Researcher: The target is a DUF4232 domain-containing protein from Brachybacterium.

Target sequence: MKELSFDETAPVADELVVEVVAVDSVTAGRDIPGEVRGPAVKVQIQVENVGDRPVDTSGASVNLTYGDDDRIPAPAVVDDTSAVLPFSLEPGDTAVATYTFSVPLDYAGNVRIMVDVLAEEPDVVFTGPRP

Starting minibinder: HEPFTPEELDALGAYLFRRVEATRRKIKAIEKNKGLSPEERALRIAGLQANLQIVIYQILRRLADRQQ

Co-folded model of the target and the binder:
């Protein structure tokens, strides 16, 4: 597991480079039944295939925890800006995944963004202040 | 704006099916992974479920936009 700040980049195997391109404070809660509008953190993760073969990114996922030592899972909120990685990322291509996570407005500590892009590799963890 | 063709609807269905299958396979692998704590397992499963929710939302939105 690599632990990085928001302005660092993460090579994963010889195949991918992962980075956070945005971490923003937003108000979320839109077109999903049962969803409540509330404070959230929107995260944009860029993944580039720097290898020479297509990479299977179909099982990739992003999570956010907050509360520092408490590692509180933030519920995901889906809206019009949400985007998953493609099934496959061709050599030289990039893709941006966008996720929104519910985080209380009064939480002022760090958030931890866990990016799982390849099953046989450790997750990449980006840590930084709540925006 | 044009209604969806049968070919377009078939492609959306196929895309959704592929996403569901990929998600199910990853969740099964996570459930069988004895090296994960219950908390780690729950977090990873939640992330995969969020991915599928995004896919479903985008498909439903495309269908709704064409009907207007």
């Amino acid at each position: 597991m690599k632990e990085l700040s928001f302005d660092e980049t993460a090579p994963v195997a010889d195949e991918l480079v992962v980075e956070v391109v945005a971490v923003d404070s937003v108000t979320a809660g839109r077109d999903i039944p049962g969803e409540v509008r509330g404070p959230a953190v929107k995260v944009q993760i860029q993944v580039e295939n720097v290898g020479d073969r297509p990479v299977d990114t179909s099982g990739a996922s992003v999570n956010l925890t907050y509360g520092d030592d408490d590692r509180i899972p933030a519920p995901a909120v889906v809206d019009d800006t949400s985007a998953v990685l493609p099934f496959s990322l061709e050599p030289g291509d990039t893709a941006v995944a966008t996720y929104t996570f519910s985080v209380p407005l009064d939480y002022a500590g760090n958030v931890r963004i866990m990016v799982d892009v390849l099953a046989e590799e450790p997750d990449v963890v980006f840590t930084g202040p709540r925006p | 704006h044009e209604p969806f063709t049968p070919e377009e609807l078939d492609a959306l269905g196929a895309y959704l099916f592929r996403r569901v299958e990929a998600t199910r396979r990853k969740i099964k692998a996570i459930e069988k992974n004895k090296g994960l704590s219950p908390e780690e397992r729950a977090l990873r499963i939640a992330g995969l479920q969020a991915n599928l929710q995004i896919v479903i939302y985008q498909i439903l939105r495309r269908l709704a936009d064409r009907q207007q």

Modeller: All structures and outcomes here come from a prediction model and may not reflect real binding.

Researcher: Does p.Arg19Lys make the binder stick better to the target?

Modeller: No, it makes predicted binding far worse. In the binder's first helix, arginine and lysine both hydrogen-bond to the target's Leu85 backbone and rest against its Phe87, so the contacts don't explain the drop. The starting design remains the running best.

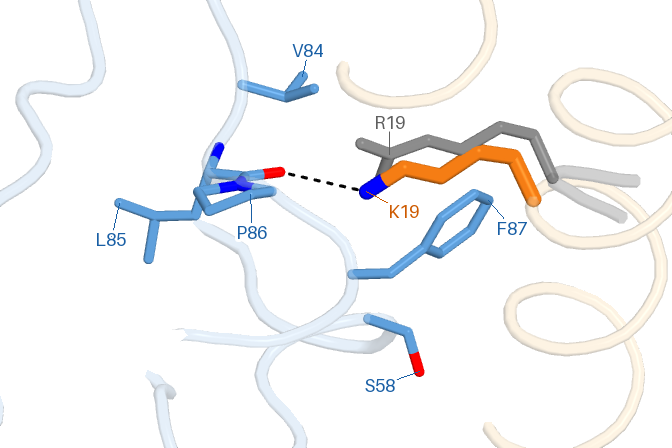
The p.Arg19Lys site near target Leu85 and Phe87, with the old side chain gray, the new one orange and target residues blue. Only one of the repeated predictions is pictured each time, with dashes for its possible hydrogen bonds; some don't hold up in repeat predictions, and the text doesn't count them.

Researcher: Would p.Leu43Asn leave it binding any differently?

Modeller: Yes, more weakly in the prediction. Leu43, in the second helix, lies against target Asn63, Thr65 and Met114, and its backbone hydrogen-bonds to Asn63. Asparagine loses that bond and only grazes the surface, probably because it offers too little hydrocarbon to cover the patch.

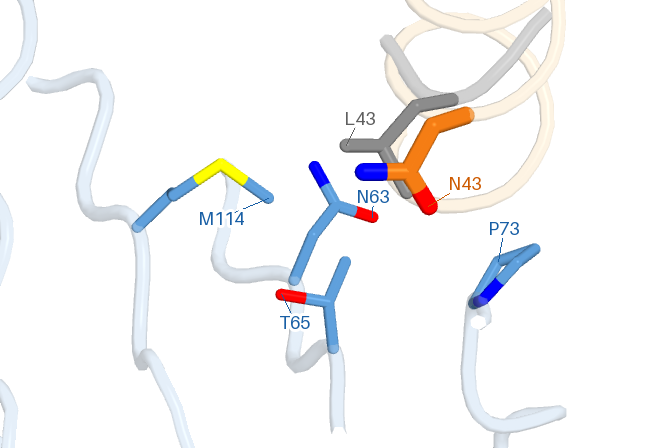
The p.Leu43Asn site with target Asn63, Thr65 and Met114.

Researcher: Does the variant with p.Arg18Tyr and p.Leu48Tyr retain less affinity than the running best?

Modeller: Yes, it is expected to retain less. Binder Tyr18 meets target Phe87 as arginine did, while Tyr48 keeps leucine's contact with target Ser61 and adds a hydrogen bond to Asp116. That extra bond doesn't account for a decline, and neither mutation can be singled out.

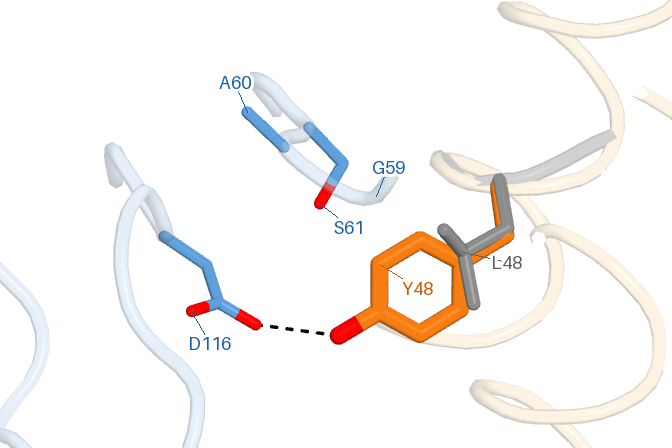
The p.Leu48Tyr site with target Ser61 and Asp116.

Researcher: Does p.Arg44Asn improve binding?

Modeller: No, predicted binding stays roughly where it was. Binder Arg44 forms salt bridges with target Asp116 and Asp123, which the short, neutral asparagine hardly reaches. Perhaps those bridges barely repay the cost of pulling charges out of water. The mutation isn't kept.

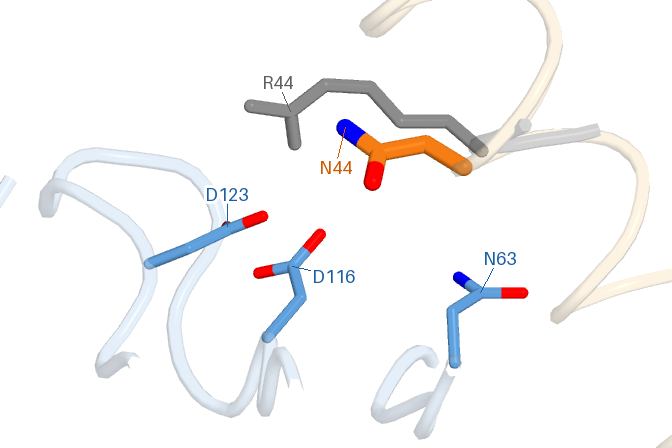
The p.Arg44Asn site with target Asp116 and Asp123.

Researcher: Would p.Arg19Glu with p.Leu48Lys make any difference?

Modeller: Yes, modelled binding is weaker. Binder Glu19 leaves target Leu85 and Phe87 for Ser58 and Gly59. Lys48 hydrogen-bonds to Gly59 and Ser61 and pairs with Asp116, while the binder's Lys26 and Arg44 lose their bridges to that aspartate. Either the lost loop contacts or competition for Asp116 could be responsible.

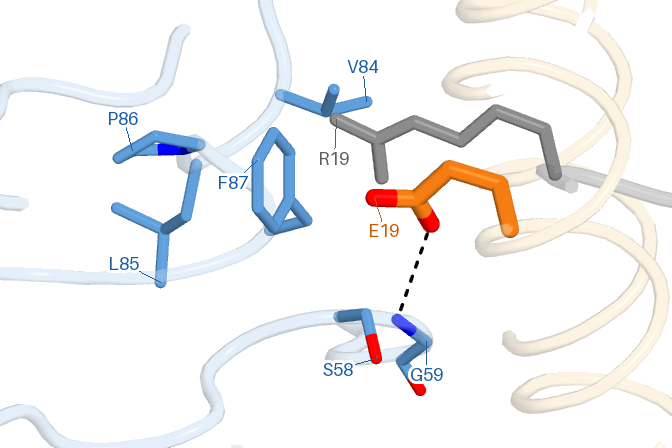
The p.Arg19Glu site with target Ser58, Gly59, Leu85 and Phe87.

Researcher: Does the p.Lys26Arg and p.Ala50Thr variant retain less affinity?

Modeller: No, it is predicted to hold more, and it becomes the running best. In the first helix, Arg26 keeps lysine's bridge to target Asp116, adding a hydrogen bond to the Gly59 backbone and contact with Ala119. In the second, Ala50 only brushed target Ala76, whereas threonine nestles against Ala76 and Tyr99. Arginine's extra hydrogen-bond donors and threonine's added bulk may both help, but this trial can't divide the credit.

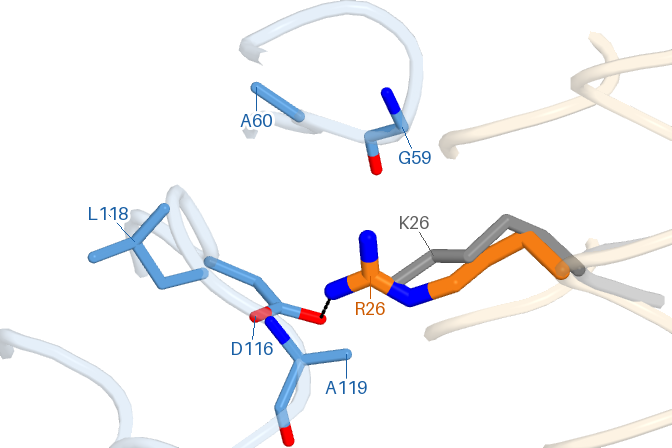
The p.Lys26Arg site with target Gly59, Asp116 and Ala119.

Researcher: Do p.Leu48Ser and p.Tyr57Lys together make it stick better?

Modeller: No, computed binding is about level, so neither is kept. Binder Ser48 gives up most of leucine's contact with target Gly59 and Ser61. Lys57 lies along target Val78, Asp79 and Asp80 as tyrosine did, trading hydrogen bonds to Arg30 and Asp80 for a salt bridge to Asp80. Both may be harmless, or their effects may cancel.

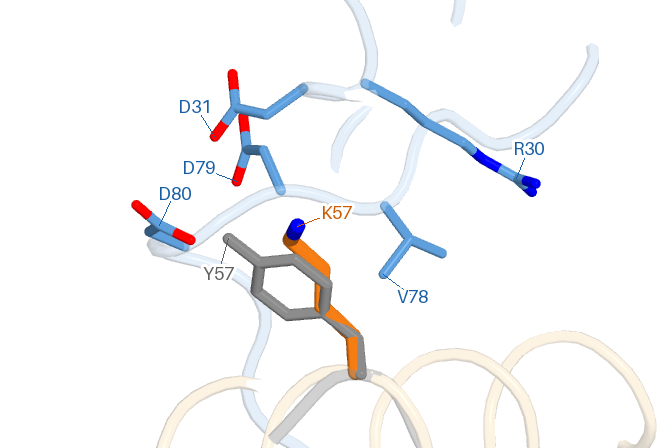
The p.Tyr57Lys site with target Arg30, Val78, Asp79 and Asp80.

Researcher: Would p.Leu43Arg change how it binds?

Modeller: No, predicted strength is essentially unchanged, and leucine stays. Arginine loses contact with target Pro73 but preserves the backbone bond to Asn63 and the packing against Asn63 and Met114. Its long hydrocarbon stem probably substitutes for leucine in a way asparagine cannot.

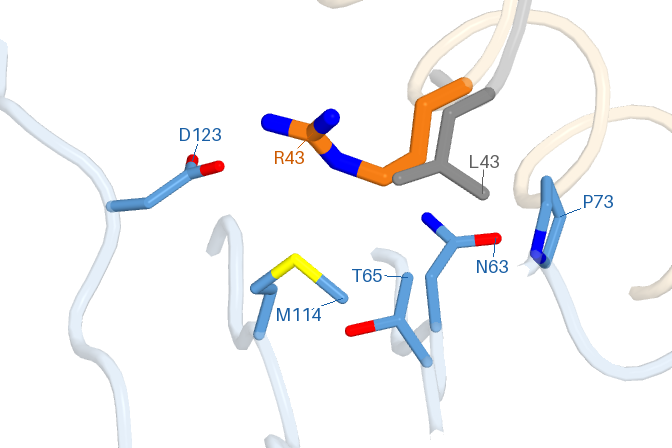
The p.Leu43Arg site with target Asn63, Pro73 and Met114.

Researcher: Does the p.Arg44Lys variant retain less affinity?

Modeller: No, it is expected to hold more, making it the running best. Lysine bridges target Asp116 and Asp123 just as arginine did, so the contacts leave the gain unexplained. Since asparagine matched arginine earlier, charge alone seems insufficient. The slimmer lysine may fit better now that binder Arg26 shares Asp116.

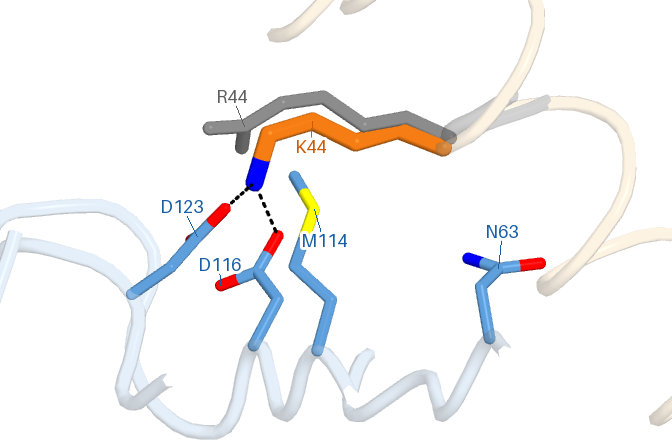
The p.Arg44Lys site with target Asp116 and Asp123.

Researcher: Do p.Arg19Lys and p.Arg61Lys together improve binding?

Modeller: No, modelled binding stays about the same. Binder Lys19 keeps target Phe87 but loses the bond to Leu85, and Lys61 touches target Asp80 without arginine's salt bridge. Neither polar interaction appears essential here, though both arginines stay.

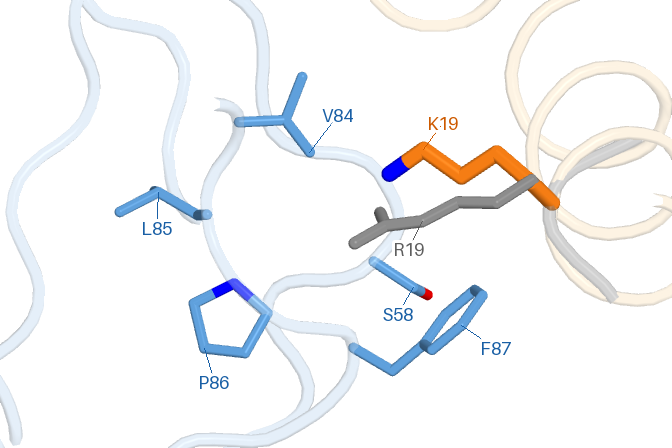
The p.Arg19Lys site with target Leu85 and Phe87.

Researcher: Would p.Ile54Leu bind any differently?

Modeller: Yes, more weakly by prediction. Ile54, in the second helix, sits among target Val78, Ser82, Val84 and Tyr99. Leucine picks up Ala83 but loses Tyr99. The two side chains are the same size, which suggests that isoleucine's branch near the backbone better fits this largely hydrophobic patch.

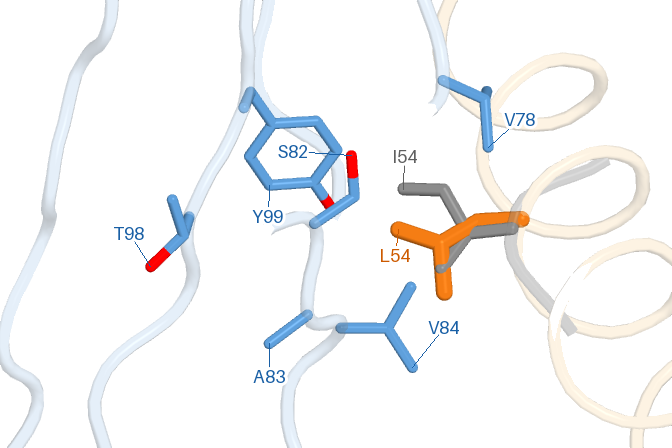
The p.Ile54Leu site with target Val78, Ala83, Val84 and Tyr99.

Researcher: Does the p.Ala46Lys variant retain less affinity?

Modeller: No, its computed affinity is much the same. Binder Ala46 scarcely meets target Asn63, while lysine reaches the Ala74 backbone. A hydrogen bond from such a flexible side chain may add little, and alanine stays.

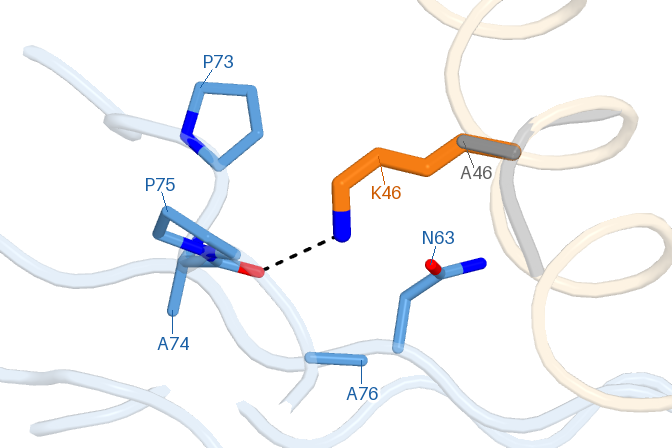
The p.Ala46Lys site with target Asn63 and Ala74.

Researcher: Does p.Arg19Lys alone make the current running best stick better?

Modeller: No, predicted binding holds roughly steady, and arginine stays. Lysine again keeps target Phe87 and loses the Leu85 bond. The same mutation was very costly in the starting design, so its effect seems to depend on the surrounding sequence, in a way the contacts don't reveal.

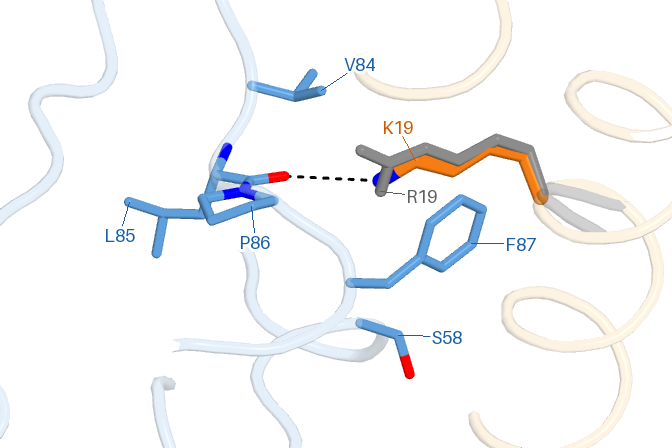
The p.Arg19Lys site with target Leu85 and Phe87.

Researcher: Would p.Arg19Lys with p.Asn51Ser bind any differently?

Modeller: Yes, it is expected to bind more weakly. Binder Lys19 keeps target Phe87 and bonds to the Ser58 backbone instead of Leu85. Binder Asn51 hydrogen-bonds to target Tyr99 and the Ala60 backbone while touching Val84, but serine keeps only the Tyr99 bond. Because p.Arg19Lys alone is neutral in this design, serine is the likely cause, apparently too short to span the site.

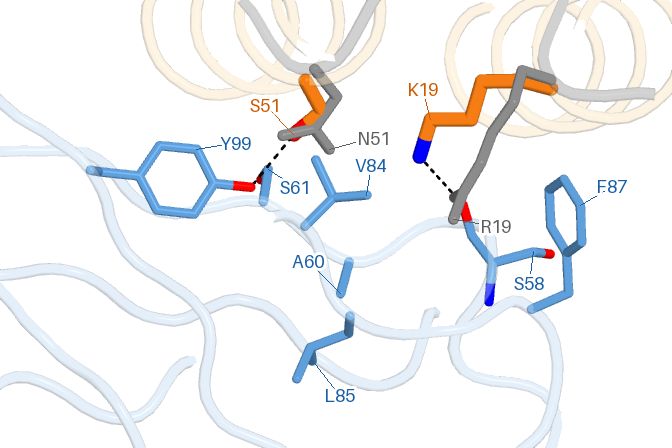
The p.Asn51Ser and p.Arg19Lys sites with target Ser58, Ala60, Val84, Phe87 and Tyr99.

Researcher: Does the p.Arg25Ser variant retain less affinity?

Modeller: No, it retains about the same in the model. Binder Arg25 only skims target Ser58 and serine makes no lasting contact, so there is probably little to lose. It isn't adopted.

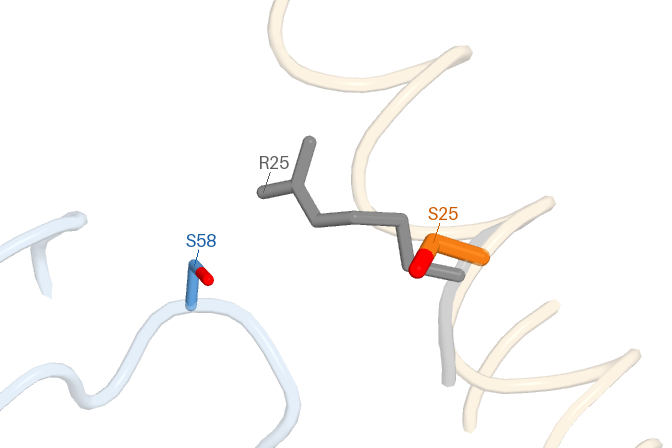
The p.Arg25Ser site with target Ser58.

Researcher: Do p.Ala46Ser and p.Arg61Lys together improve binding?

Modeller: No, predicted binding hardly moves. Binder Ser46, like alanine, just brushes target Asn63, and Lys61 again touches Asp80 without a salt bridge. Both positions seem tolerant, and the running best stands.

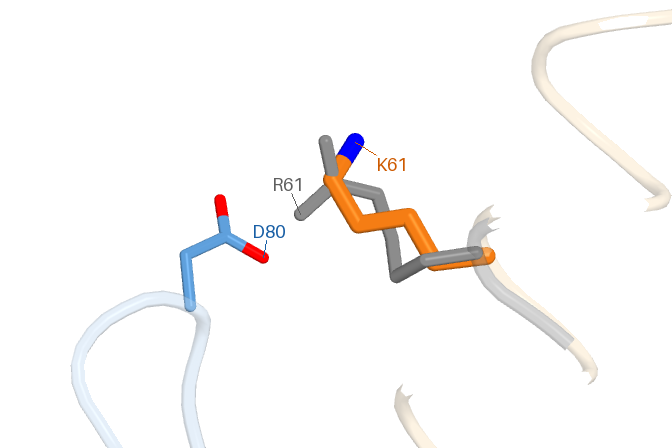
The p.Arg61Lys site with target Asp80.

Researcher: Which design is best overall?

Modeller: The one carrying p.Lys26Arg, p.Ala50Thr and p.Arg44Lys. It is predicted to bind far better than the start, with a confidently modelled interface.

Final sequence: HEPFTPEELDALGAYLFRRVEATRRRIKAIEKNKGLSPEERALKIAGLQTNLQIVIYQILRRLADRQQ

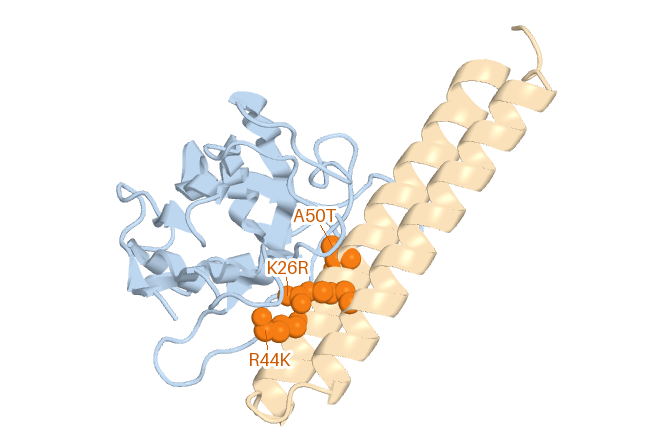
The final complex, with the target pale blue, the binder pale orange and side chains that differ from the start as orange spheres.

Researcher: What does this target want from a binder?

Modeller: The predictions favor a close fit along the binder's second helix: isoleucine at 54 against target Val78, Val84 and Tyr99, asparagine at 51 linking Ala60 and Tyr99, and leucine or another long hydrocarbon stem at 43 over Asn63 and Met114. They favor Lys44 at target Asp116 and Asp123, and, as a pair, Arg26 near Asp116 with Thr50 against Ala76 and Tyr99.

In the first helix, binder Tyr15, Arg18 and Arg19 cover target Phe87, with arginine the safest choice at 19. Binder positions 25, 46 and 61 look forgiving. The predictions argue against asparagine at 43, leucine at 54 and probably serine at 51. They also caution against adding polar contacts for their own sake, since both variants reaching target Asp116 from position 48 fare worse, although each carries a second mutation.